# Designing a minibinder for an apolipoprotein D and lipocalin family protein

How does a small helical protein hold a surface that is partly oily and partly polar? The site on this apolipoprotein D and lipocalin family protein combines loops rich in aromatic rings with strands that offer hydrogen-bonding groups. A binder has to cover the former without leaving the latter short of partners.

Target sequence: MKWLIPVLFCCLLSSFKLPNATVEKVDLSQYAGTWYSLYSIPSSYDKGSRETTGKYTWNKSGYYDVVTSYKKPGSEEVHAISSKVYQVPGTNNAQMKAQFLWPFKIDYWVIELASDYSYVVVGHPEHKFLFIMSRKKSIDRKLYSDIVARCEARGYDVSKLTCQNHKE

Starting binder, 79 residues: QSEEEEERLERFMQRIMKALMEYVEERAKNSENPEELIKFAAKFMANLQKYFQDAMKDGEDISFAMDQFEEQFESFMKQ

Modelled complex:
């Protein structure tokens, strides 16, 4: 009786768990350029955004200049907002901080990155948001399903994921 | 841009100024260096005003910027 309870408890707790941790490193030159936001758990200020893209340009002062372009619900008008994305020292560039305006910075964790930089998953230490981004306007359905399963195992509430369809 | 968006920005700036003044007043009562709190608040508001002036000039999404800032500011005020 007593030994069965500990075994059952361990089995229920051990399934499908992964640490909420970053990749080992990010190559800044390969990470630069355009990312299409395909699926996300958004922050309150970008909820409902459509056709979102981010263009990452390396600034000689040691950070990315990022221009994020998007459309709002029910409109084809293109909006844009600028931010800076800084790398956290000692993290091999896998932890970054996004800043729209001084003095506030937002944690930006690269938690998955394809070896060819074809897709990236950006998360947060407190699971506040999740962005699945790609160099292309779509990703394979099997790949998406696998990414979602791993994100759930990392503690993200994947039921909140929303999809952004990009026009070809 | 619209008169409605400019009025919203005006109300936003007034609300932030009021909240920041209250924050500084409360902390200054027990601070060894209340002058530094006042300097911080002045710098904070000056940077905020310049940011929105530049964002309007550059055609950036003012509504997004206000919402993003308010989320961060509310977290800051709870410290």
């Amino acid at each position: 009786m007593k030994w069965l309870i500990p075994v059952l408890f361990c089995c229920l707790l051990s399934s499908f768990k992964l640490p909420n941790a970053t990749v080992e490193k990010v190559d800044l030159s390969q990470y630069a350029g355009t990312w299409y936001s395909l699926y996300s758990i958004p922050s309150s200020y970008d909820k409902g955004s459509r056709e979102t893209t981010g263009k990452y340009t390396w600034n000689k002062s040691g950070y990315y200049d990022v221009v994020t372009s998007y459309k709002k619900p029910g409109s084809e008008e293109v909006h844009a907002i600028s931010s800076k994305v800084y790398q956290v020292p000692g993290t091999n560039n896998a932890q970054m901080k996004a800043q729209f305006l001084w003095p506030f910075k937002i944690d930006y964790w690269v938690i998955e990155l394809a070896s060819d930089y074809s897709y990236v998953v950006v998360g947060h230490p407190e699971h506040k948001f999740l962005f699945i981004m790609s160099r292309k306007k779509s990703i394979d359905r099997k790949l998406y399903s696998d990414i979602v399963a791993r994100c759930e195992a990392r503690g993200y509430d994947v039921s909140k994921l929303t999809c952004q369809n990009h026009k070809e | 841009q619209s008169e409605e968006e400019e009025e919203r920005l005006e109300r936003f700036m007034q609300r932030i100024m009021k909240a920041l003044m209250e924050y500084v007043e409360e902390r200054a009562k027990n601070s060894e260096n209340p002058e530094e709190l006042i300097k911080f608040a002045a710098k904070f508001m000056a940077n905020l005003q310049k940011y929105f002036q530049d964002a309007m000039k550059d055609g950036e999404d003012i509504s997004f910027a206000m919402d993003q800032f308010e989320e961060q500011f509310e977290s800051f005020m709870k410290q």

All structures and outcomes here come from a predictive model, so real binding may differ. Each mutant is built from and compared with the reference, the best design so far.

## Ser63 to Trp, Phe69 to Tyr

What happens when both binder residues grow?

The mutant is predicted to bind far more weakly. In the reference, Ser63 grazes the target's Lys72, while Phe69 lies against its Leu101 and Phe104. Added bulk or a hydroxyl in that oily patch could be responsible, but the mutant cannot be placed reliably.

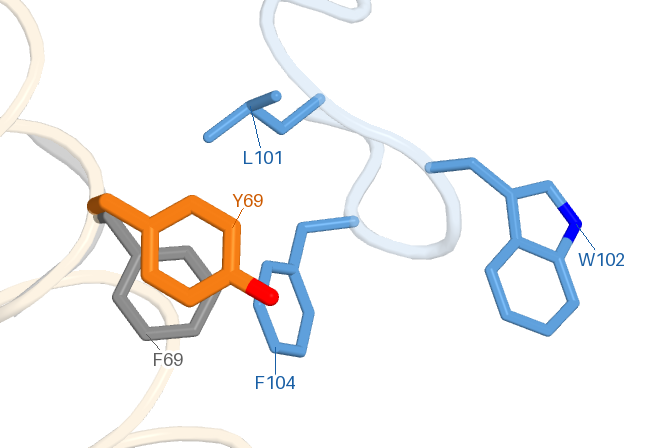
Phe69 to Tyr near Leu101, Trp102 and Phe104, with the old side chain gray, the new one orange and target residues blue. The close-ups each come from a single predicted structure, whose polar contacts are dashed; the description keeps to bonds found in a majority of the models.

## Lys43 to Ala, Gln72 to His

How do a methyl group and an imidazole fare here?

The modelled interface deteriorates sharply. Lys43, on helix 2, rests against the target's Trp102, and Gln72, on helix 3, against its Phe104 and Ile106. With the mutant's position uncertain, the contacts offer no explanation.

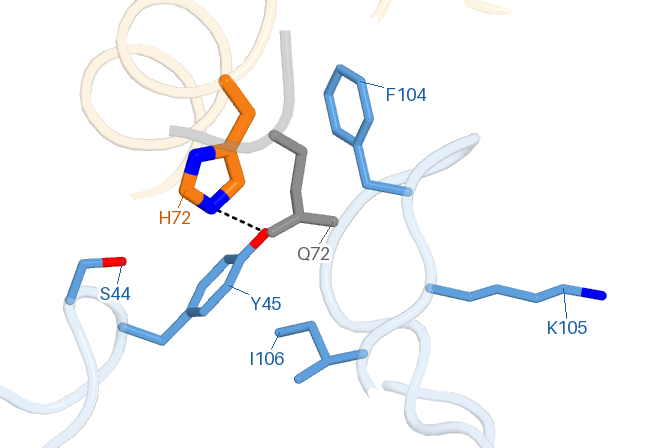
Gln72 to His near the target's Tyr45, Phe104 and Ile106.

## Glu60 to Gln, Gln72 to Asp

What follows from moving a negative charge from the binder's loop to helix 3?

This is predicted to destabilize the complex greatly, leaving no dependable arrangement. Glu60 normally hydrogen bonds to the backbone and side chain of the target's Ser82. Glutamine may do this less well, and Asp72 would bring charge close to the target's hydrophobic Phe104 and Ile106.

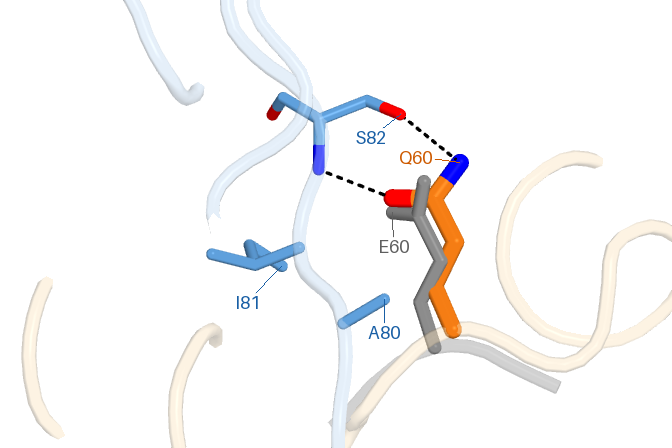
Glu60 to Gln beside the target's Ala80, Ile81 and Ser82.

## Asp67 to Gln, Glu71 to Thr

What if two acids on helix 3 become neutral?

Predicted binding is much weaker, and the binder's placement is unclear. Both original residues touch the target's Tyr45, and Glu71 hydrogen bonds to its Ser44. Threonine may be too short to reach that partner.

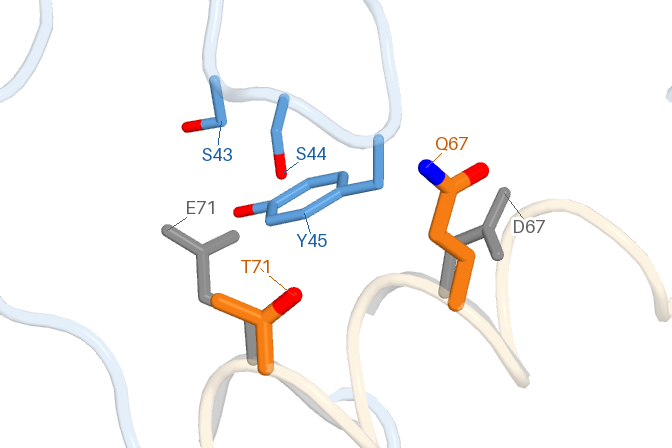
Asp67 to Gln and Glu71 to Thr, overlaid on the reference pose near the target's Ser44 and Tyr45.

## Lys43 to Glu, Asn47 to Met, Phe73 to Tyr

How does the target's aromatic loop respond to these neighbors?

The modelled interface deteriorates severely. Lys43 and Asn47 flank the target's Trp102, and Phe73 meets its Phe104. Charge reversal, loss of an amide and an added hydroxyl arrive together, and no trustworthy structure emerges to separate their effects.

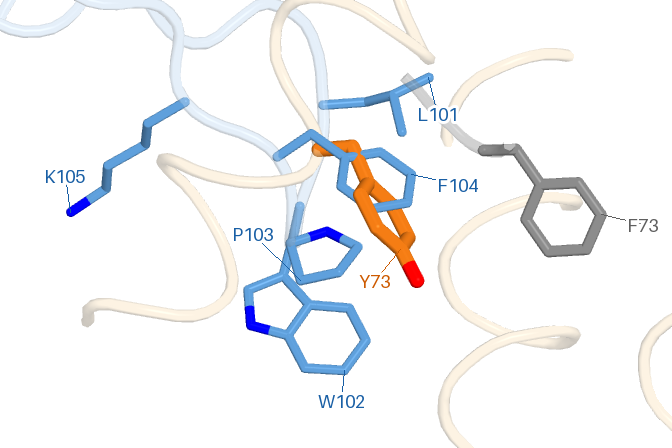
Phe73 to Tyr, overlaid on the reference pose near the target's Trp102, Pro103 and Phe104.

## Phe44 to Ile, Phe64 to Tyr

What comes of changing these two rings?

A large destabilization is predicted, with no settled pose. Phe44 spans the target's Trp102, Pro103 and Phe104, while Phe64 sits among its Tyr45, Asp46, Ile81 and Phe100. Branched isoleucine may fit poorly, or the new hydroxyl may lack room.

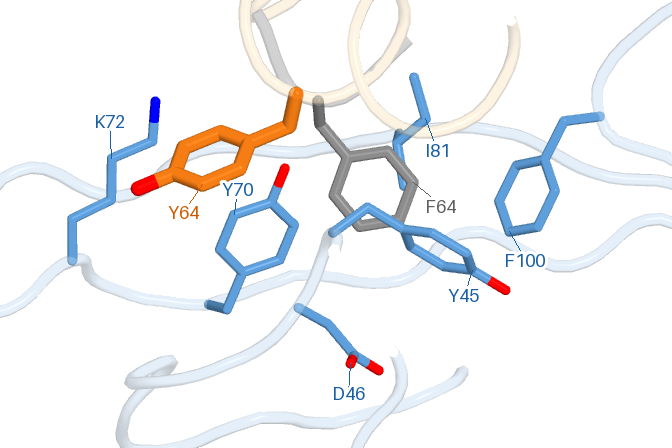
Phe64 to Tyr, overlaid on the reference pose among the target's Tyr45, Asp46, Ile81 and Phe100.

## Glu60 to Pro, Asp61 to Asn

What is the effect of replacing these adjacent acids in the binder's loop?

Much weaker binding is expected. Asp61 forms a salt bridge with the target's Lys72, a hydrogen bond with Tyr70 and a backbone hydrogen bond with Ala80. The mutant's contacts are unresolved, but asparagine cannot form that salt bridge, and proline cannot supply Glu60's side-chain bonds to the target's Ser82.

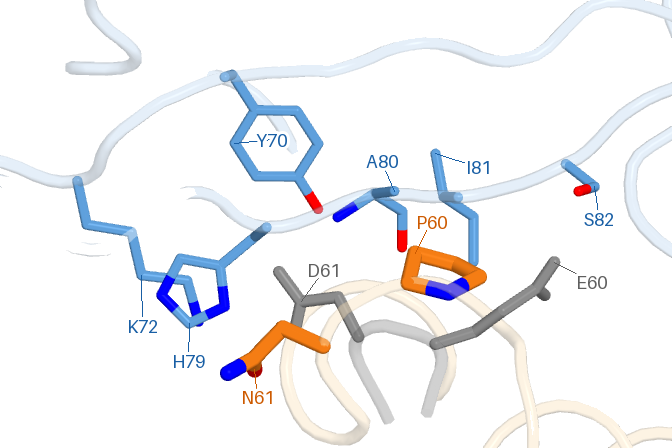
Glu60 to Pro and Asp61 to Asn, overlaid on the reference pose near the target's Tyr70, Lys72, Ala80 and Ser82.

## Phe40 to Glu, Phe44 to Arg, Phe69 to Tyr

How does the binder fare with more polar groups at these positions?

The mutations are predicted to destabilize the complex heavily, and no credible placement is found. The original rings cover the target's loop from Leu101 to Phe104. Charged groups there would probably give up water without gaining good partners.

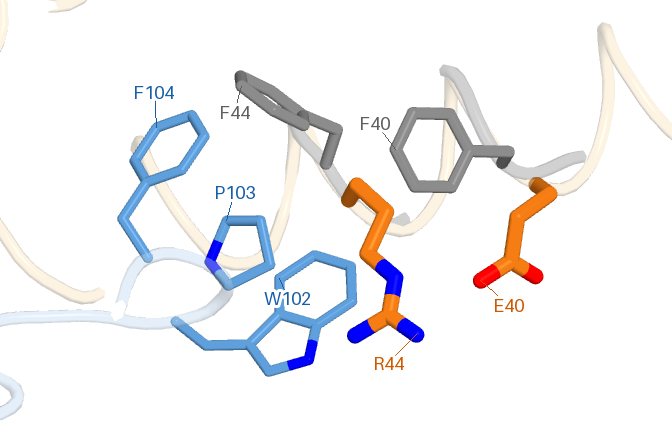
Phe40 to Glu and Phe44 to Arg, overlaid on the reference pose near the target's Trp102, Pro103 and Phe104.

## Phe44 to Met, Gln68 to Ile

What do two nonpolar, nonaromatic side chains do here?

The mutant is predicted to bind far more tightly and becomes the reference. Ile68 meets the target's Tyr45 and Phe100, as glutamine did, but its hydrocarbon surface plausibly suits those rings better. Met44 keeps Pro103 while giving up Trp102 and Phe104, and the binder's Phe52 replaces Leu48 against the target's Leu101. Neither mutation is tested alone, so the gain belongs to the pair.

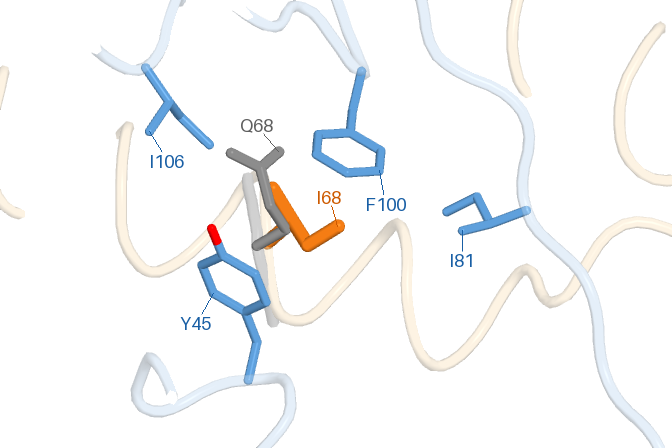
Gln68 to Ile among the target's Tyr45, Ile81, Phe100 and Ile106.

## Gln53 to Met, Glu60 to Asn, Phe69 to Val

What happens when helix 2, the loop and helix 3 change together?

The modelled interface deteriorates. Asn60 loses Glu60's hold on the target's Ile81 and Ser82, and Asp61's backbone bond to Ala80 disappears, suggesting a loosened loop. Val69 still reaches the target's Leu101 and Phe104, while position 53 makes no lasting contact either way. The binder's Asn47 gains a hydrogen bond to the Trp102 backbone, but its Phe52 leaves Leu101.

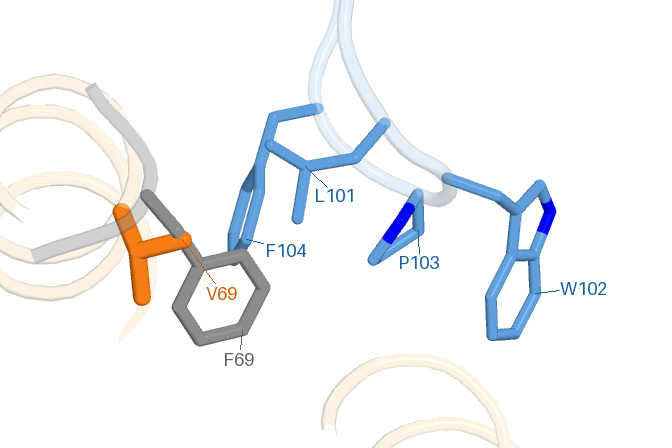
Phe69 to Val near the target's Leu101 and Phe104.

## Lys43 to Ile, Tyr51 to Met

How do these hydrophobic replacements on helix 2 perform?

They are predicted to destabilize the complex markedly. Yet Ile43 still touches the target's Trp102, and Met51 its Leu101, just as their predecessors do. The contacts do not explain the loss.

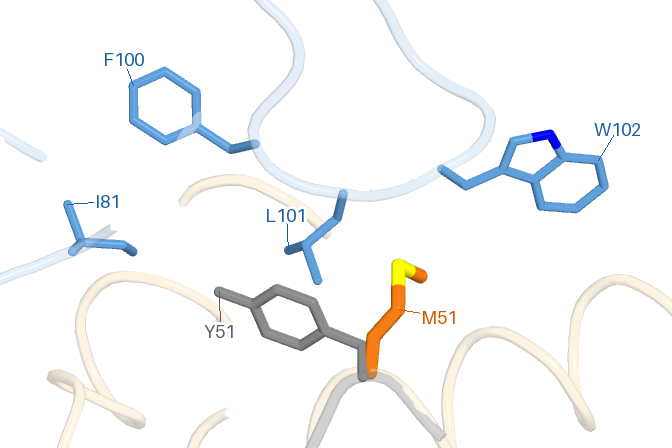
Tyr51 to Met near the target's Ile81, Phe100 and Leu101.

## Met44 to Tyr, Ile68 to Trp

What do large rings do at these positions?

Predicted binding becomes far weaker. Tyr44 adds the target's Trp102 to its Pro103 contact, and Trp68 reaches beyond Tyr45 and Phe100 to Leu101, Phe104 and Ile106. However, the binder's Phe40 loses Pro103 and its Lys43 loses Trp102. The bulk may displace neighbors, so touching more residues need not mean fitting better.

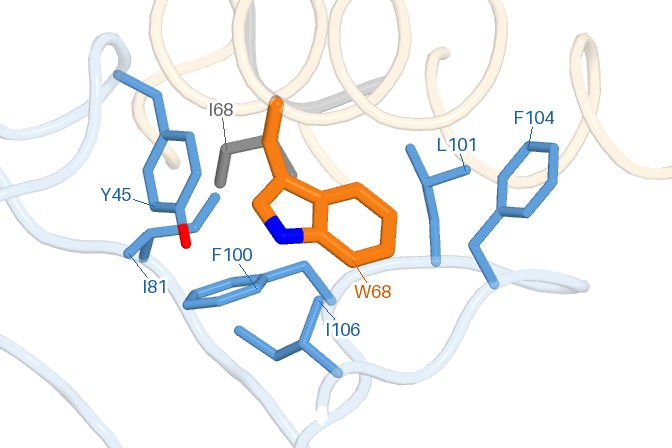
Ile68 to Trp among the target's Tyr45, Phe100, Leu101, Phe104 and Ile106.

## Met44 to Glu, Phe69 to Tyr, Phe73 to Trp

What results from an acid on helix 2 and larger rings on helix 3?

The modelled interface deteriorates so much that the binder has no reliable position. Glu44 would put charge by the target's Pro103, and the larger rings could crowd its Phe104. Every mutant carrying Tyr69 fares badly, though always alongside other mutations.

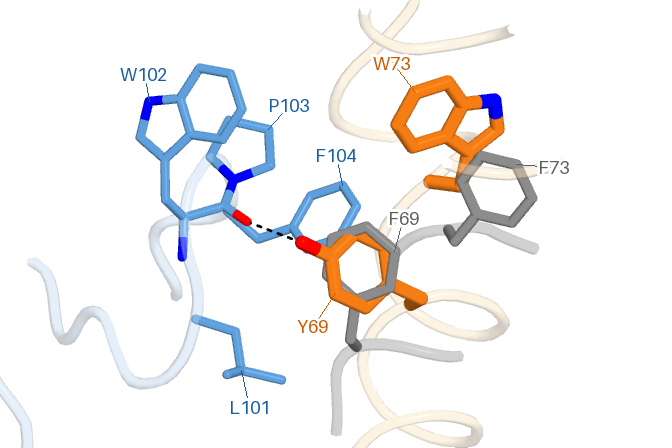
Phe69 to Tyr and Phe73 to Trp near the target's Leu101 and Phe104.

## Tyr51 to Arg, Ala65 to Leu, Met77 to Leu

How does an arginine combine with two leucines?

The combination is predicted to stabilize the complex and becomes the reference. Arg51 keeps tyrosine's contact with the target's Leu101 and adds hydrogen bonds to the Ser82 side chain and the backbones of Ser82 and Phe100. Leu65 settles against the target's Ile81 and Leu101, which alanine only brushes, while position 77 stays clear of the target.

Nearby, the binder's Ile68 gains Ile106, Phe64 loses Asp46 and Tyr70, and Glu60 sits less snugly against Ser82 but keeps its hydrogen bonds. Both the new bonds and the filled space may contribute.

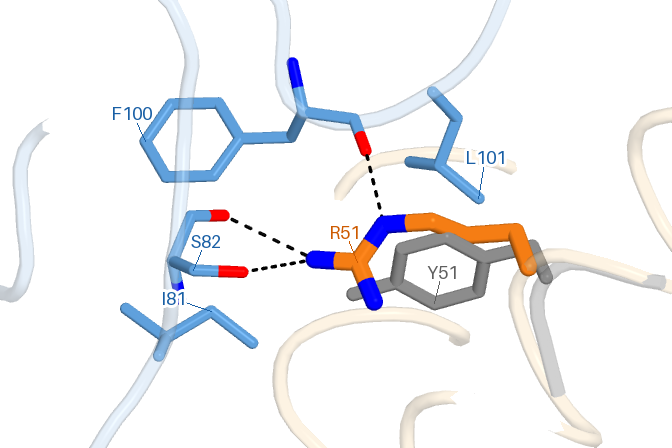
Tyr51 to Arg near the target's Ser82, Phe100 and Leu101.

## Lys43 to Ala, Asp67 to Glu, Gln72 to His

What happens when an earlier pair returns with a longer acid?

Predicted binding is essentially unchanged, and the reference stays. Ala43 still touches the target's Trp102, and His72 its Phe104 and Ile106. Glu67 only skims the target's Ser44 and Tyr45, and the binder's Phe52 loses Leu101. Ala43 with His72 is very costly in the starting design, so the improved background may cushion them, although Glu67 could also matter.

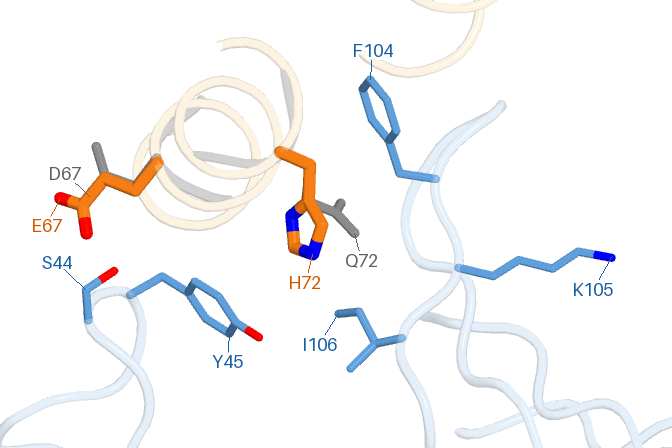
Asp67 to Glu and Gln72 to His near the target's Ser44, Tyr45, Phe104 and Ile106.

## Glu7 to Lys, Gln72 to His

What does this histidine do alongside a charge reversal on helix 1?

The modelled interface holds about level, so neither mutation is kept. Position 7 has no lasting target contact, His72 preserves glutamine's contacts with the target's Phe104 and Ile106, and the binder's Phe52 again leaves Leu101. Histidine appears tolerated in this background.

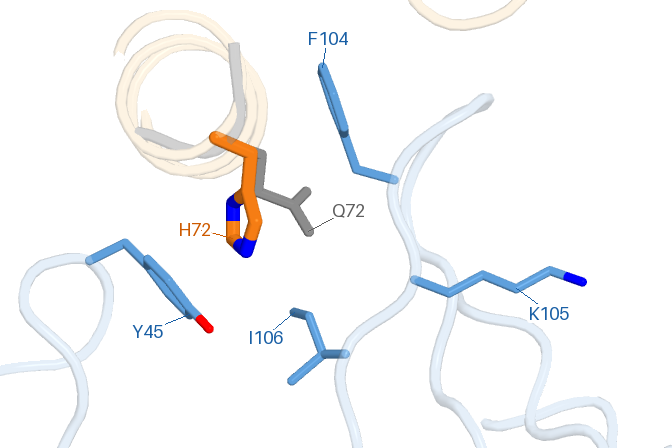
Gln72 to His near the target's Phe104 and Ile106.

## What this target asks of a binder

The best design carries Phe44 to Met, Tyr51 to Arg, Ala65 to Leu, Gln68 to Ile and Met77 to Leu. It has a confidently modelled interface and is predicted to bind far more tightly than the start.

Final sequence: QSEEEEERLERFMQRIMKALMEYVEERAKNSENPEELIKFAAKMMANLQKRFQDAMKDGEDISFLMDIFEEQFESFLKQ

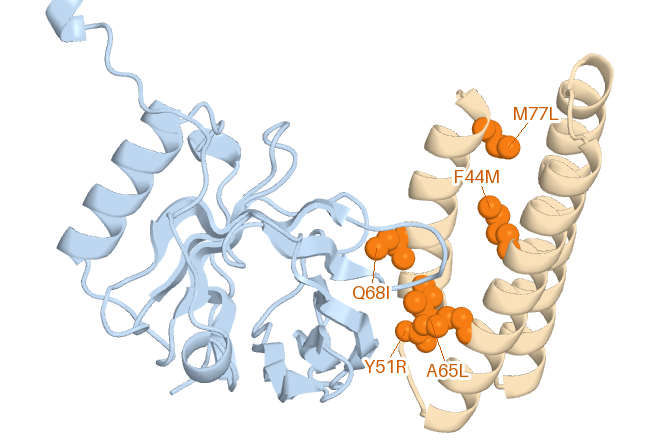
The final complex, with the target pale blue, the binder pale orange and side chains that differ from the start as orange spheres.

The predictions favor medium-sized nonpolar side chains at binder positions 44, 65 and 68: methionine by the target's Pro103, leucine by Ile81 and Leu101, and isoleucine by Tyr45 and Phe100. Around them, phenylalanines at 40, 52, 64, 69, 73 and 76 cover the hydrophobic surface.

They also favor polar groups with definite partners: Arg51 and Glu60 for the target's Ser82, Asp61 for Tyr70 and Lys72, and Glu71 for Ser44.

They disfavor removing those acids, putting charge at positions 40 and 44, adding bulk at 44 and 68, and enlarging the phenylalanines on helix 3. Because every mutant combines mutations, these preferences are inferences from combinations.